User: The target is coiled-coil-helix-coiled-coil-helix domain-containing protein 7, from Cucujiformia.

Target sequence: MLNNEASVKKQKMHDREAEEKNPCLKESNLTSKCFNDNDFDKSKCTVEIENYKLCKSFWFEVQKDRRRRGIKPFMPVLEERDSIKKEFFKKVHG

Starting nanobody, numbered sequentially: EVQLQASGGGFVQPGGSLRLSCAASGSISRFIMMGWFRQAPGKEREFVSAIDTQGGSDSYYADSVKGRFTISRDNSKNTVYLQMNSLRAEDTATYYCAPLSPSAGRPLESYWGQGTQVTVSS

Modelled complex:
Amino acid sequence: MLNNEASVKKQKMHDREAEEKNPCLKESNLTSKCFNDNDFDKSKCTVEIENYKLCKSFWFEVQKDRRRRGIKPFMPVLEERDSIKKEFFKKVHG
Amino acid sequence: EVQLQASGGGFVQPGGSLRLSCAASGSISRFIMMGWFRQAPGKEREFVSAIDTQGGSDSYYADSVKGRFTISRDNSKNTVYLQMNSLRAEDTATYYCAPLSPSAGRPLESYWGQGTQVTVSS
């Protein structure tokens, strides 16, 4: 059905726009799901909360470094983000 | 709250194999990444391997274990495994599992379980 196909395409475009704005969208969604599943009891969602905090801190530091070095855009585009994460993972763990 | 329990350690001769298990008290799909770390007496805890637990299949290994160790998961059993082959004396350590931030590359420190001892000696 054409309406179903158009609805799927519109949702995919919105998902991509949300990812572009928030590099921690997956972590944020997992946190929200955990809150909804547990009557907003934060003590049952500490894994999701800490994961989200670490993600936000990481991308904040990436933006600071790029701003200091004059590399635009300061928030890396979606296509660069996986390679940036992998490179830092190797630096941390060798 | 979720708890992680590492098991499967033991005594083995050089060249031998062991399979470690990390069982979670809840669904591992709530994590994005799970990993193994190890600590020998008098040394700092070091990274061994990590695996995406949320739908990807990406696996990561420290250079010292590449080609010898294989990480895997079974989400239906809420368990991550570490198959350790061609074991060496240098692999002797307590092995721990923990969730990892894939962006920061850091373990979530609050979730270290008890480790499992691996001893490789002739």

Model: Structures and binding effects alike are computed here, so read each as a prediction rather than a measurement.

User: Does the binder variant with Ile32→Leu and Tyr111→Phe weaken or strengthen association with the target?

Model: It is predicted to strengthen it, and becomes the working design. In CDR1, Leu32 keeps the target's Glu27 and Leu30 but lets go of Lys26. In CDR3, Phe111 trades tyrosine's hydrogen bonds to the target's Thr46 and Val47 backbone for packing against both residues. The binder's Ser103, Leu108 and Glu109 also gain contacts. The loop may settle better, though neither swap can be credited alone.

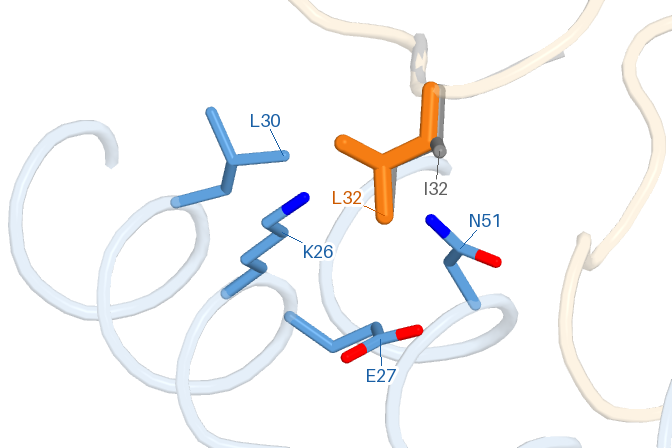
Ile32→Leu, with the old side chain gray, the new one orange, and target Lys26, Glu27, Leu30 and Asn51 blue. The close-ups each come from a single predicted structure, whose polar contacts are dashed; the discussion ignores those that don't recur across predictions.

User: Is Ser29→Arg better, worse or the same as the working design for binding?

Model: About the same in the prediction, so Ser29 stays. Serine and arginine both only graze the target's Leu30. The longer, charged side chain finds no partner, which suggests this CDR1 position lies at the margin of the interface.

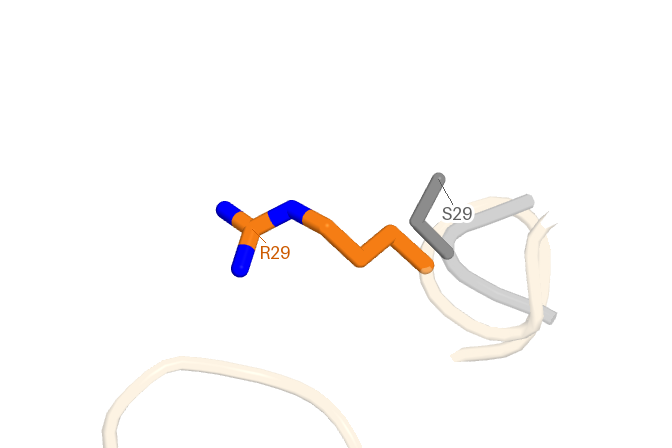
Ser29→Arg, with no target residue near enough to draw.

User: Is binding impaired by Ser101→Asp with Phe111→Arg?

Model: Yes, predicted binding is impaired, and the pair is dropped. In CDR3, Asp101 still meets the target's Leu54, while Arg111 keeps Val47 but loses Thr46. The binder shifts, bringing its N-terminus against Val47 and pulling its Leu32 off the target's Glu27 and Leu30. Both swaps put charges beside nonpolar side chains, a plausible cost.

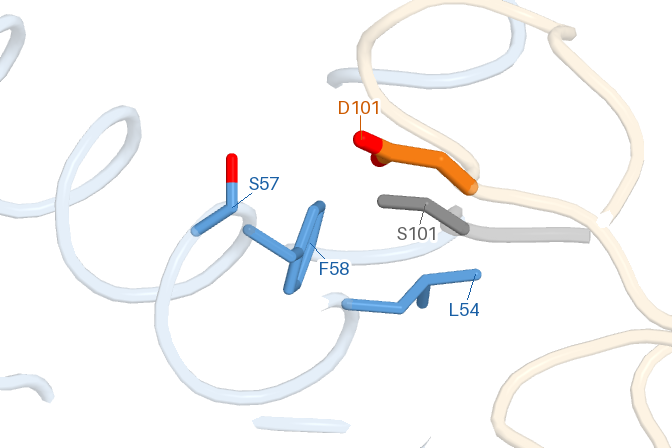
Ser101→Asp near target Leu54, Ser57 and Phe58, with the old binder overlaid on the new pose.

User: What happens to binding with Ser101→Leu and Phe111→Leu?

Model: It likely falls sharply, so neither is kept. Ser101 lies against the target's Leu54, and Phe111 against Thr46 and Val47. Leucine might seem suited to such neighbors, but the variant has no reliable modeled placement, so contacts cannot explain the loss.

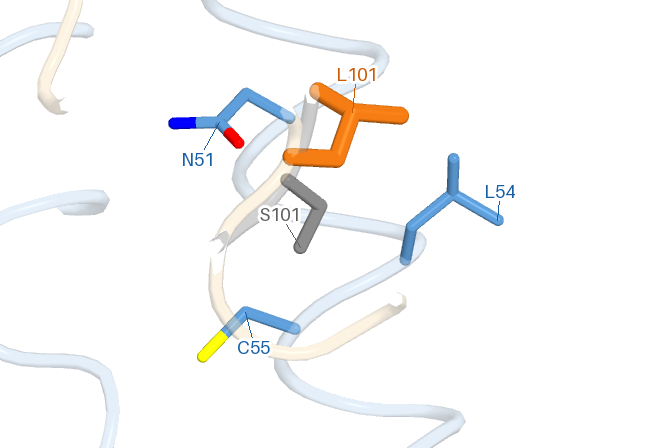
Ser101→Leu with target Asn51, Leu54 and Cys55.

User: For Leu108→Gly with Phe111→Leu, which way does binding move?

Model: Downward: modeled binding deteriorates, and the working design stands. In CDR3, Leu108 spans the target's Val47, Glu50, Asn51 and Leu54, whereas glycine, lacking a side chain, holds none of them. Leu111 reaches Val47 and Glu50 but leaves Thr46. The binder repositions, and its Leu32 again loses its partners. Less buried nonpolar surface may be the cause.

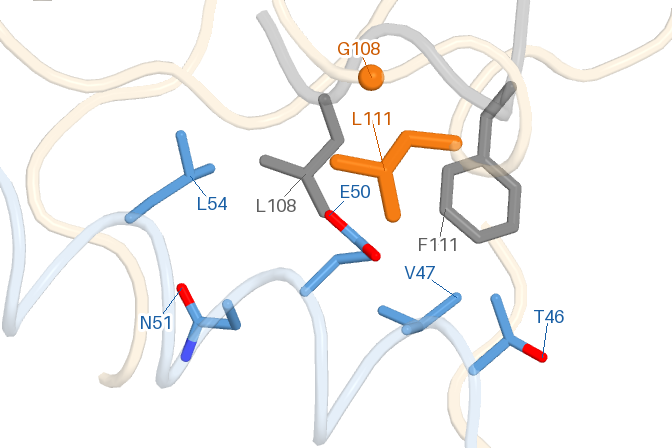
Leu108→Gly and Phe111→Leu with target Thr46, Val47, Glu50, Asn51 and Leu54.

User: Tell me whether Ser101→His affects how the binder binds.

Model: It seems to: predicted binding improves, and His101 joins the working design. Serine reaches only the target's Leu54. Histidine hydrogen-bonds to Glu27 and lies against Glu27, Asn51, Leu54 and Cys55. A flat ring with polar nitrogens appears to suit this mixed surface, outweighing the contacts that the binder's Ser103 loses with the target's Cys55 and Trp59.

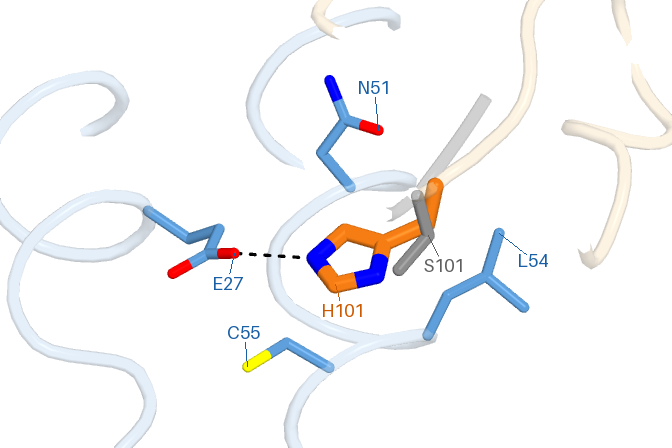
Ser101→His with target Glu27, Asn51, Leu54 and Cys55.

User: Do Ser110→Asp and Phe111→Tyr together weaken or strengthen the association?

Model: They are expected to weaken it, and are not carried forward. In CDR3, Ser110 hydrogen-bonds to the target's Glu50 through both side chain and backbone. Asp110 loses that hold, perhaps because the like charges repel. Tyr111 regains hydrogen bonds to Thr46 and the Val47 backbone but leaves Glu50, as does the backbone of the binder's Glu109.

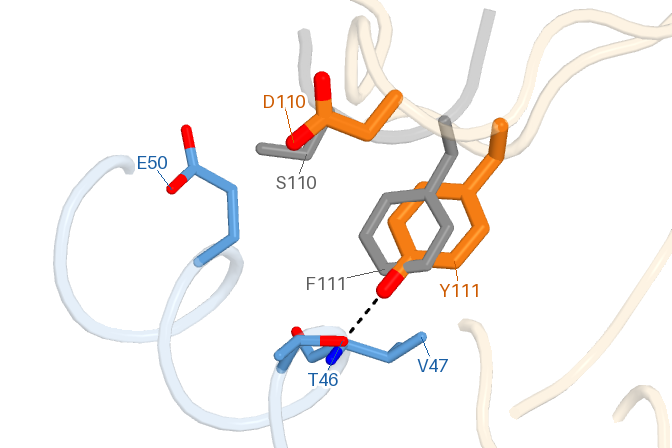
Ser110→Asp and Phe111→Tyr with target Thr46, Val47 and Glu50.

User: Is Arg30→Thr better, worse or the same for binding?

Model: Far worse, by prediction, so Arg30 stays. From CDR1, arginine forms a salt bridge with the target's Glu48, hydrogen-bonds to the Lys44 backbone and rests against Val47. Short, neutral threonine retains only Val47. As this is the sole swap, arginine's reach and positive charge look important.

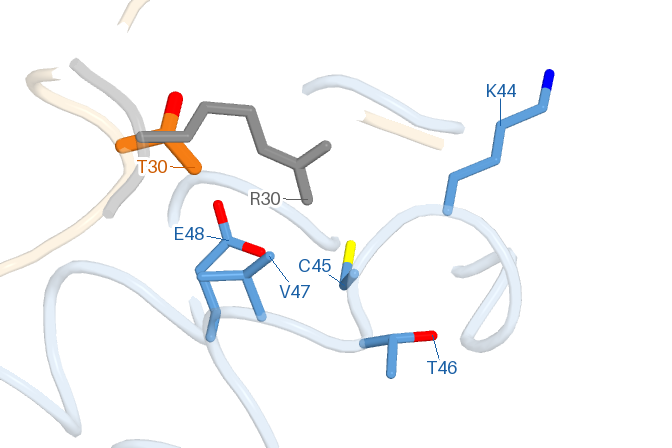
Arg30→Thr with target Lys44, Cys45, Thr46, Val47 and Glu48.

User: Is binding impaired by Arg30→Ala with Phe31→Trp?

Model: Yes, in the model it is, and both are set aside. Ala30 gives up all of arginine's interactions. Phe31 sits against the target's Val47, but the bulkier Trp31 meets Leu30 instead. Losing the Glu48 salt bridge fits the threonine result, though tryptophan's share cannot be separated.

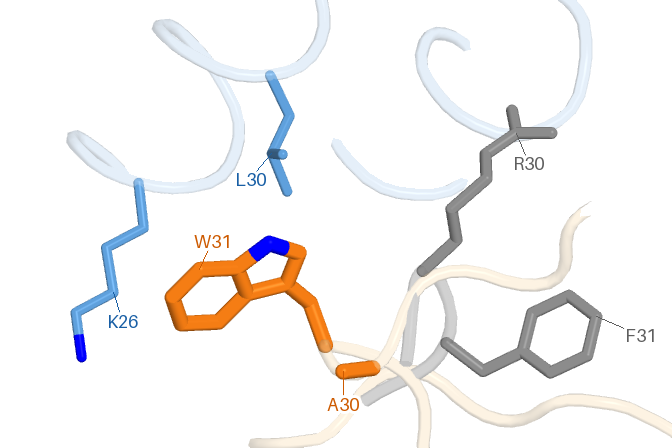
Arg30→Ala and Phe31→Trp near target Lys26 and Leu30, with the old binder overlaid on the new pose.

User: What happens to binding in the Phe111→Val variant?

Model: It likely drops steeply, so Phe111 remains. The ring covers the target's Thr46, Val47 and Glu50, while valine only brushes Val47. The binder's Arg106 also slips off the target's Leu54. Being hydrophobic is apparently not enough here; the side chain seems to need breadth and reach as well.

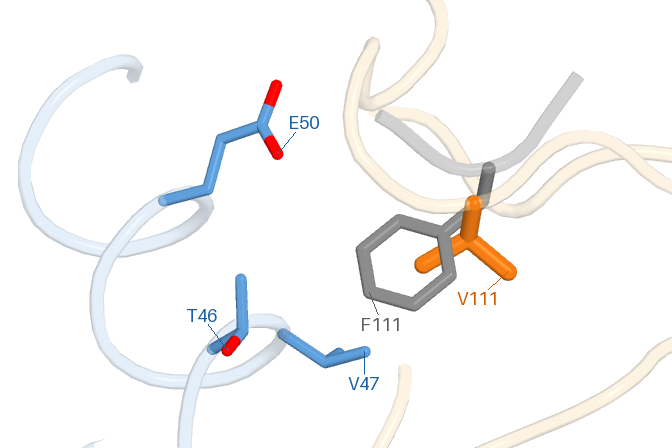
Phe111→Val with target Thr46, Val47 and Glu50.

User: For Phe31→Arg with Phe111→Asn, what is the direction of any change?

Model: Steeply downward in the prediction, and the working design is unchanged. Both phenylalanines contact the target's Val47, so polar replacements may strip that residue of its nonpolar cover. This remains an inference, since modeling yields no trustworthy arrangement of the complex.

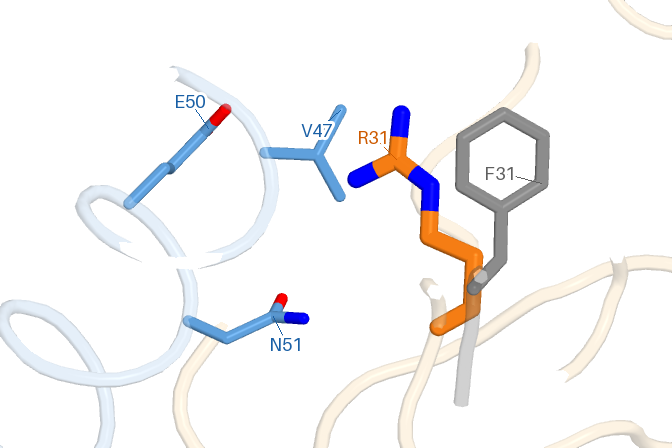
Phe31→Arg with target Val47, Glu50 and Asn51.

User: Tell me whether Pro102→Leu with Arg106→Lys affects binding.

Model: It seems to: computed binding weakens greatly, and neither CDR3 swap is adopted. Leu102 meets the target's Phe89 more fully than proline does, but Lys106 only skims Leu54, where arginine rests firmly. The binder's Leu108 loses the target's Asn51, and its Glu109 and Ser110 lose backbone hydrogen bonds to Glu50. Removing proline's rigidity or arginine's flat tip may unsettle the loop.

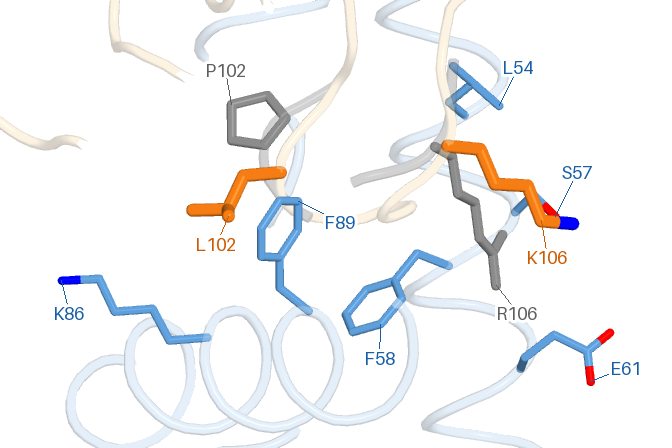
Pro102→Leu and Arg106→Lys with target Leu54, Glu61 and Phe89 among the residues drawn.

User: Does Phe31→Tyr with Phe111→Tyr weaken or strengthen the association?

Model: It is predicted to weaken it greatly, so both phenylalanines stay. Tyr31 keeps the target's Val47, and Tyr111 adds hydrogen bonds to Thr46 and the Val47 backbone but loses Glu50. The binder's Glu109 and Ser110 backbones also release Glu50, and its Arg106 leaves Leu54. New hydrogen bonds may come at the expense of how the loop sits, though the contacts only partly explain so large a drop.

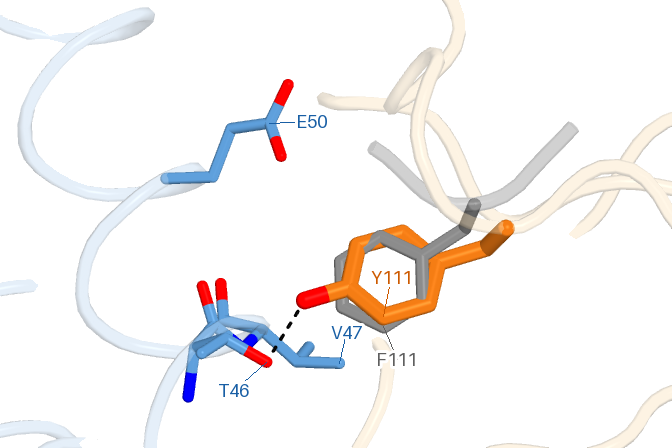
Phe111→Tyr with target Thr46, Val47 and Glu50.

User: Is Met33→Gln with Glu109→Pro better, worse or the same?

Model: Better, according to the model, and both enter the working design. In CDR1, Gln33 touches the target's Phe89 more lightly than methionine does. In CDR3, Pro109 replaces a backbone hydrogen bond to Glu50 with packing against it, while the binder's Phe111 loses that residue. The contacts show no obvious gain. Proline may stiffen the loop, and it removes a negative charge near Glu50, but neither swap is tested alone.

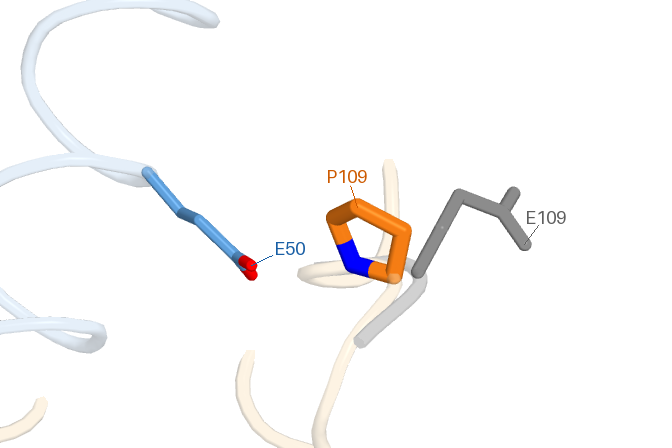
Glu109→Pro with target Glu50.

User: Is binding impaired by Ala104→Gly?

Model: No, predicted binding is preserved, but without a gain Ala104 stays. This CDR3 alanine sits against the target's Leu54, whereas glycine makes only glancing contact with Phe58, Phe89, Val92 and His93. The methyl group seems to contribute little.

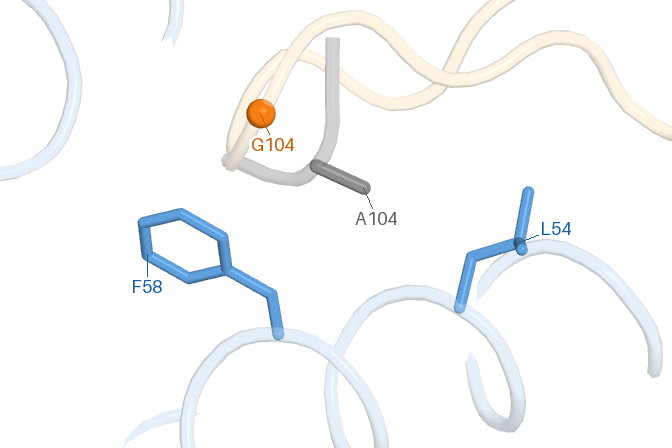
Ala104→Gly with target Leu54 and Phe58.

User: What happens to binding when Ser103→Ala accompanies Ala104→Gly?

Model: It likely stays put, and so does the working design. Ala103 lies against the target's Phe58 and Lys85 just as serine does, and Gly104 again exchanges Leu54 for faint contacts nearby. Serine's hydroxyl appears dispensable in this setting.

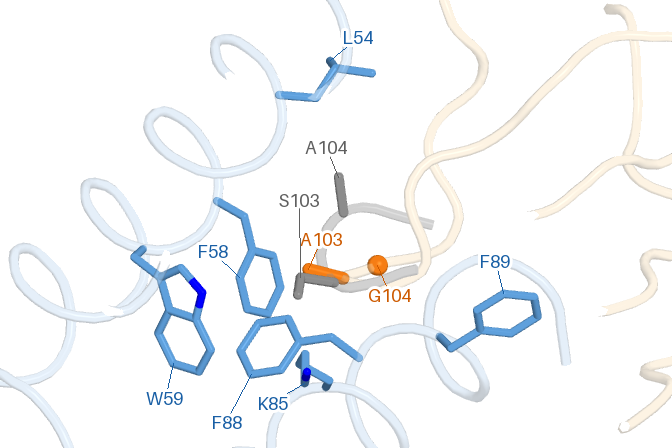
Ser103→Ala and Ala104→Gly with target Leu54, Phe58, Lys85 and Phe89 among the residues drawn.

User: For Ser110→Arg with Phe111→Ile, which way does binding go?

Model: Far downward in the model, so neither is retained. Arginine could in principle pair with the target's Glu50, yet Arg110 loses serine's hydrogen bonds and finds no lasting partner. Ile111 leaves Thr46 and hardly reaches Val47, much like valine. The binder's Glu1 also comes off Thr46. Both positions lose their grip, so either swap could contribute.

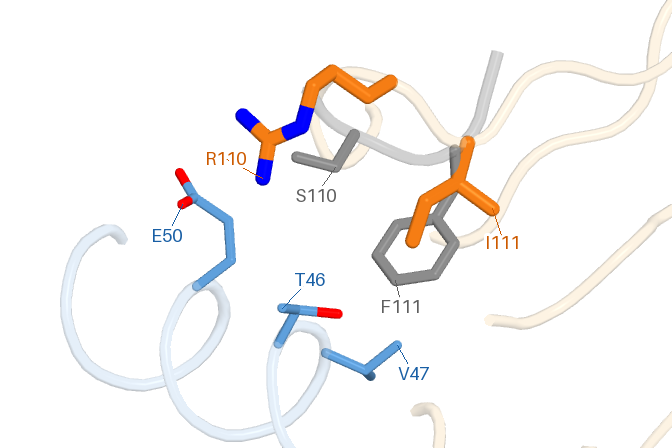
Ser110→Arg and Phe111→Ile with target Thr46, Val47 and Glu50.

User: Tell me whether Ala50→Leu with Phe111→Trp affects binding.

Model: It seems to: predicted binding weakens greatly, and the pair is left out. In CDR2, Leu50 presses against the target's Phe89, which alanine only grazes, and Trp111 keeps Thr46 and Val47. However, the binder's Leu108 loses Val47 and Asn51, and its Ser110 loses the backbone hydrogen bond to the target's Glu50. Extra bulk at either site may displace CDR3.

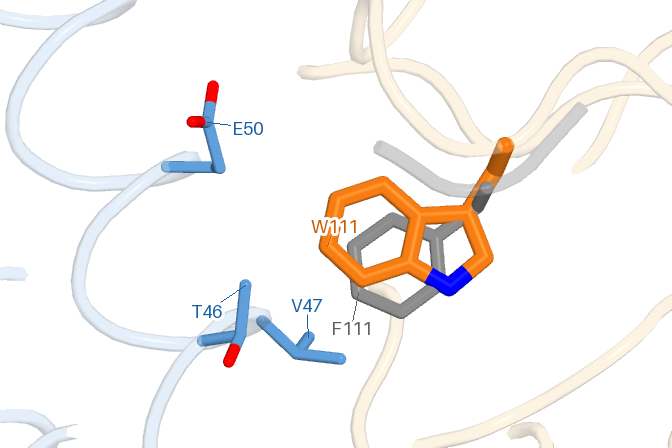
Phe111→Trp with target Thr46, Val47 and Glu50.

User: Which design is best overall?

Model: The one carrying Ile32→Leu, Met33→Gln, Ser101→His, Glu109→Pro and Tyr111→Phe. It is predicted to bind far better than the starting nanobody, with a confidently modeled interface.

Its sequence is: EVQLQASGGGFVQPGGSLRLSCAASGSISRFLQMGWFRQAPGKEREFVSAIDTQGGSDSYYADSVKGRFTISRDNSKNTVYLQMNSLRAEDTATYYCAPLHPSAGRPLPSFWGQGTQVTVSS

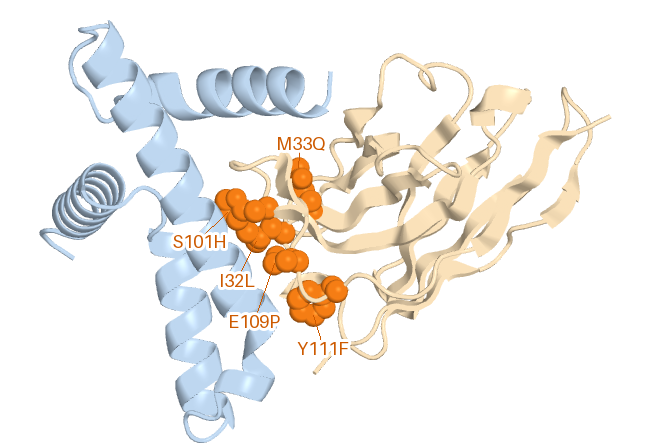
The whole final complex, with the target pale blue, the binder pale orange and the changed side chains as orange spheres.

User: What does this target want from a binder?

Model: The predictions favor close coverage of its helical surface from Thr46 to Leu54, supported by well-placed polar groups. Single swaps give the clearest evidence: a long, positive arginine at binder position 30 for the target's Glu48 and Lys44 backbone, histidine at 101 for Glu27 and the surface around Leu54, and phenylalanine at 111 across Thr46 and Val47.

Paired swaps suggest, less firmly, keeping the binder's Phe31 and Leu108 against the target's Val47, Arg106 against Leu54, and a small hydrogen-bonding serine at 110 for Glu50. Leu32, Gln33 and Pro109 belong to favored pairs, with their individual value unknown. The binder's framework residues Phe47 and Tyr60 cover the target's Phe89, though neither is varied. Binder positions 29, 103 and 104 tolerate the changes tried.

The models argue against shortening the binder's Arg30, putting small or branched side chains at 111, and introducing charge at 110 or 111. They also disfavor variants whose added bulk or hydrogen bonds come with a looser CDR3 hold on the target's Glu50, Asn51 and Leu54.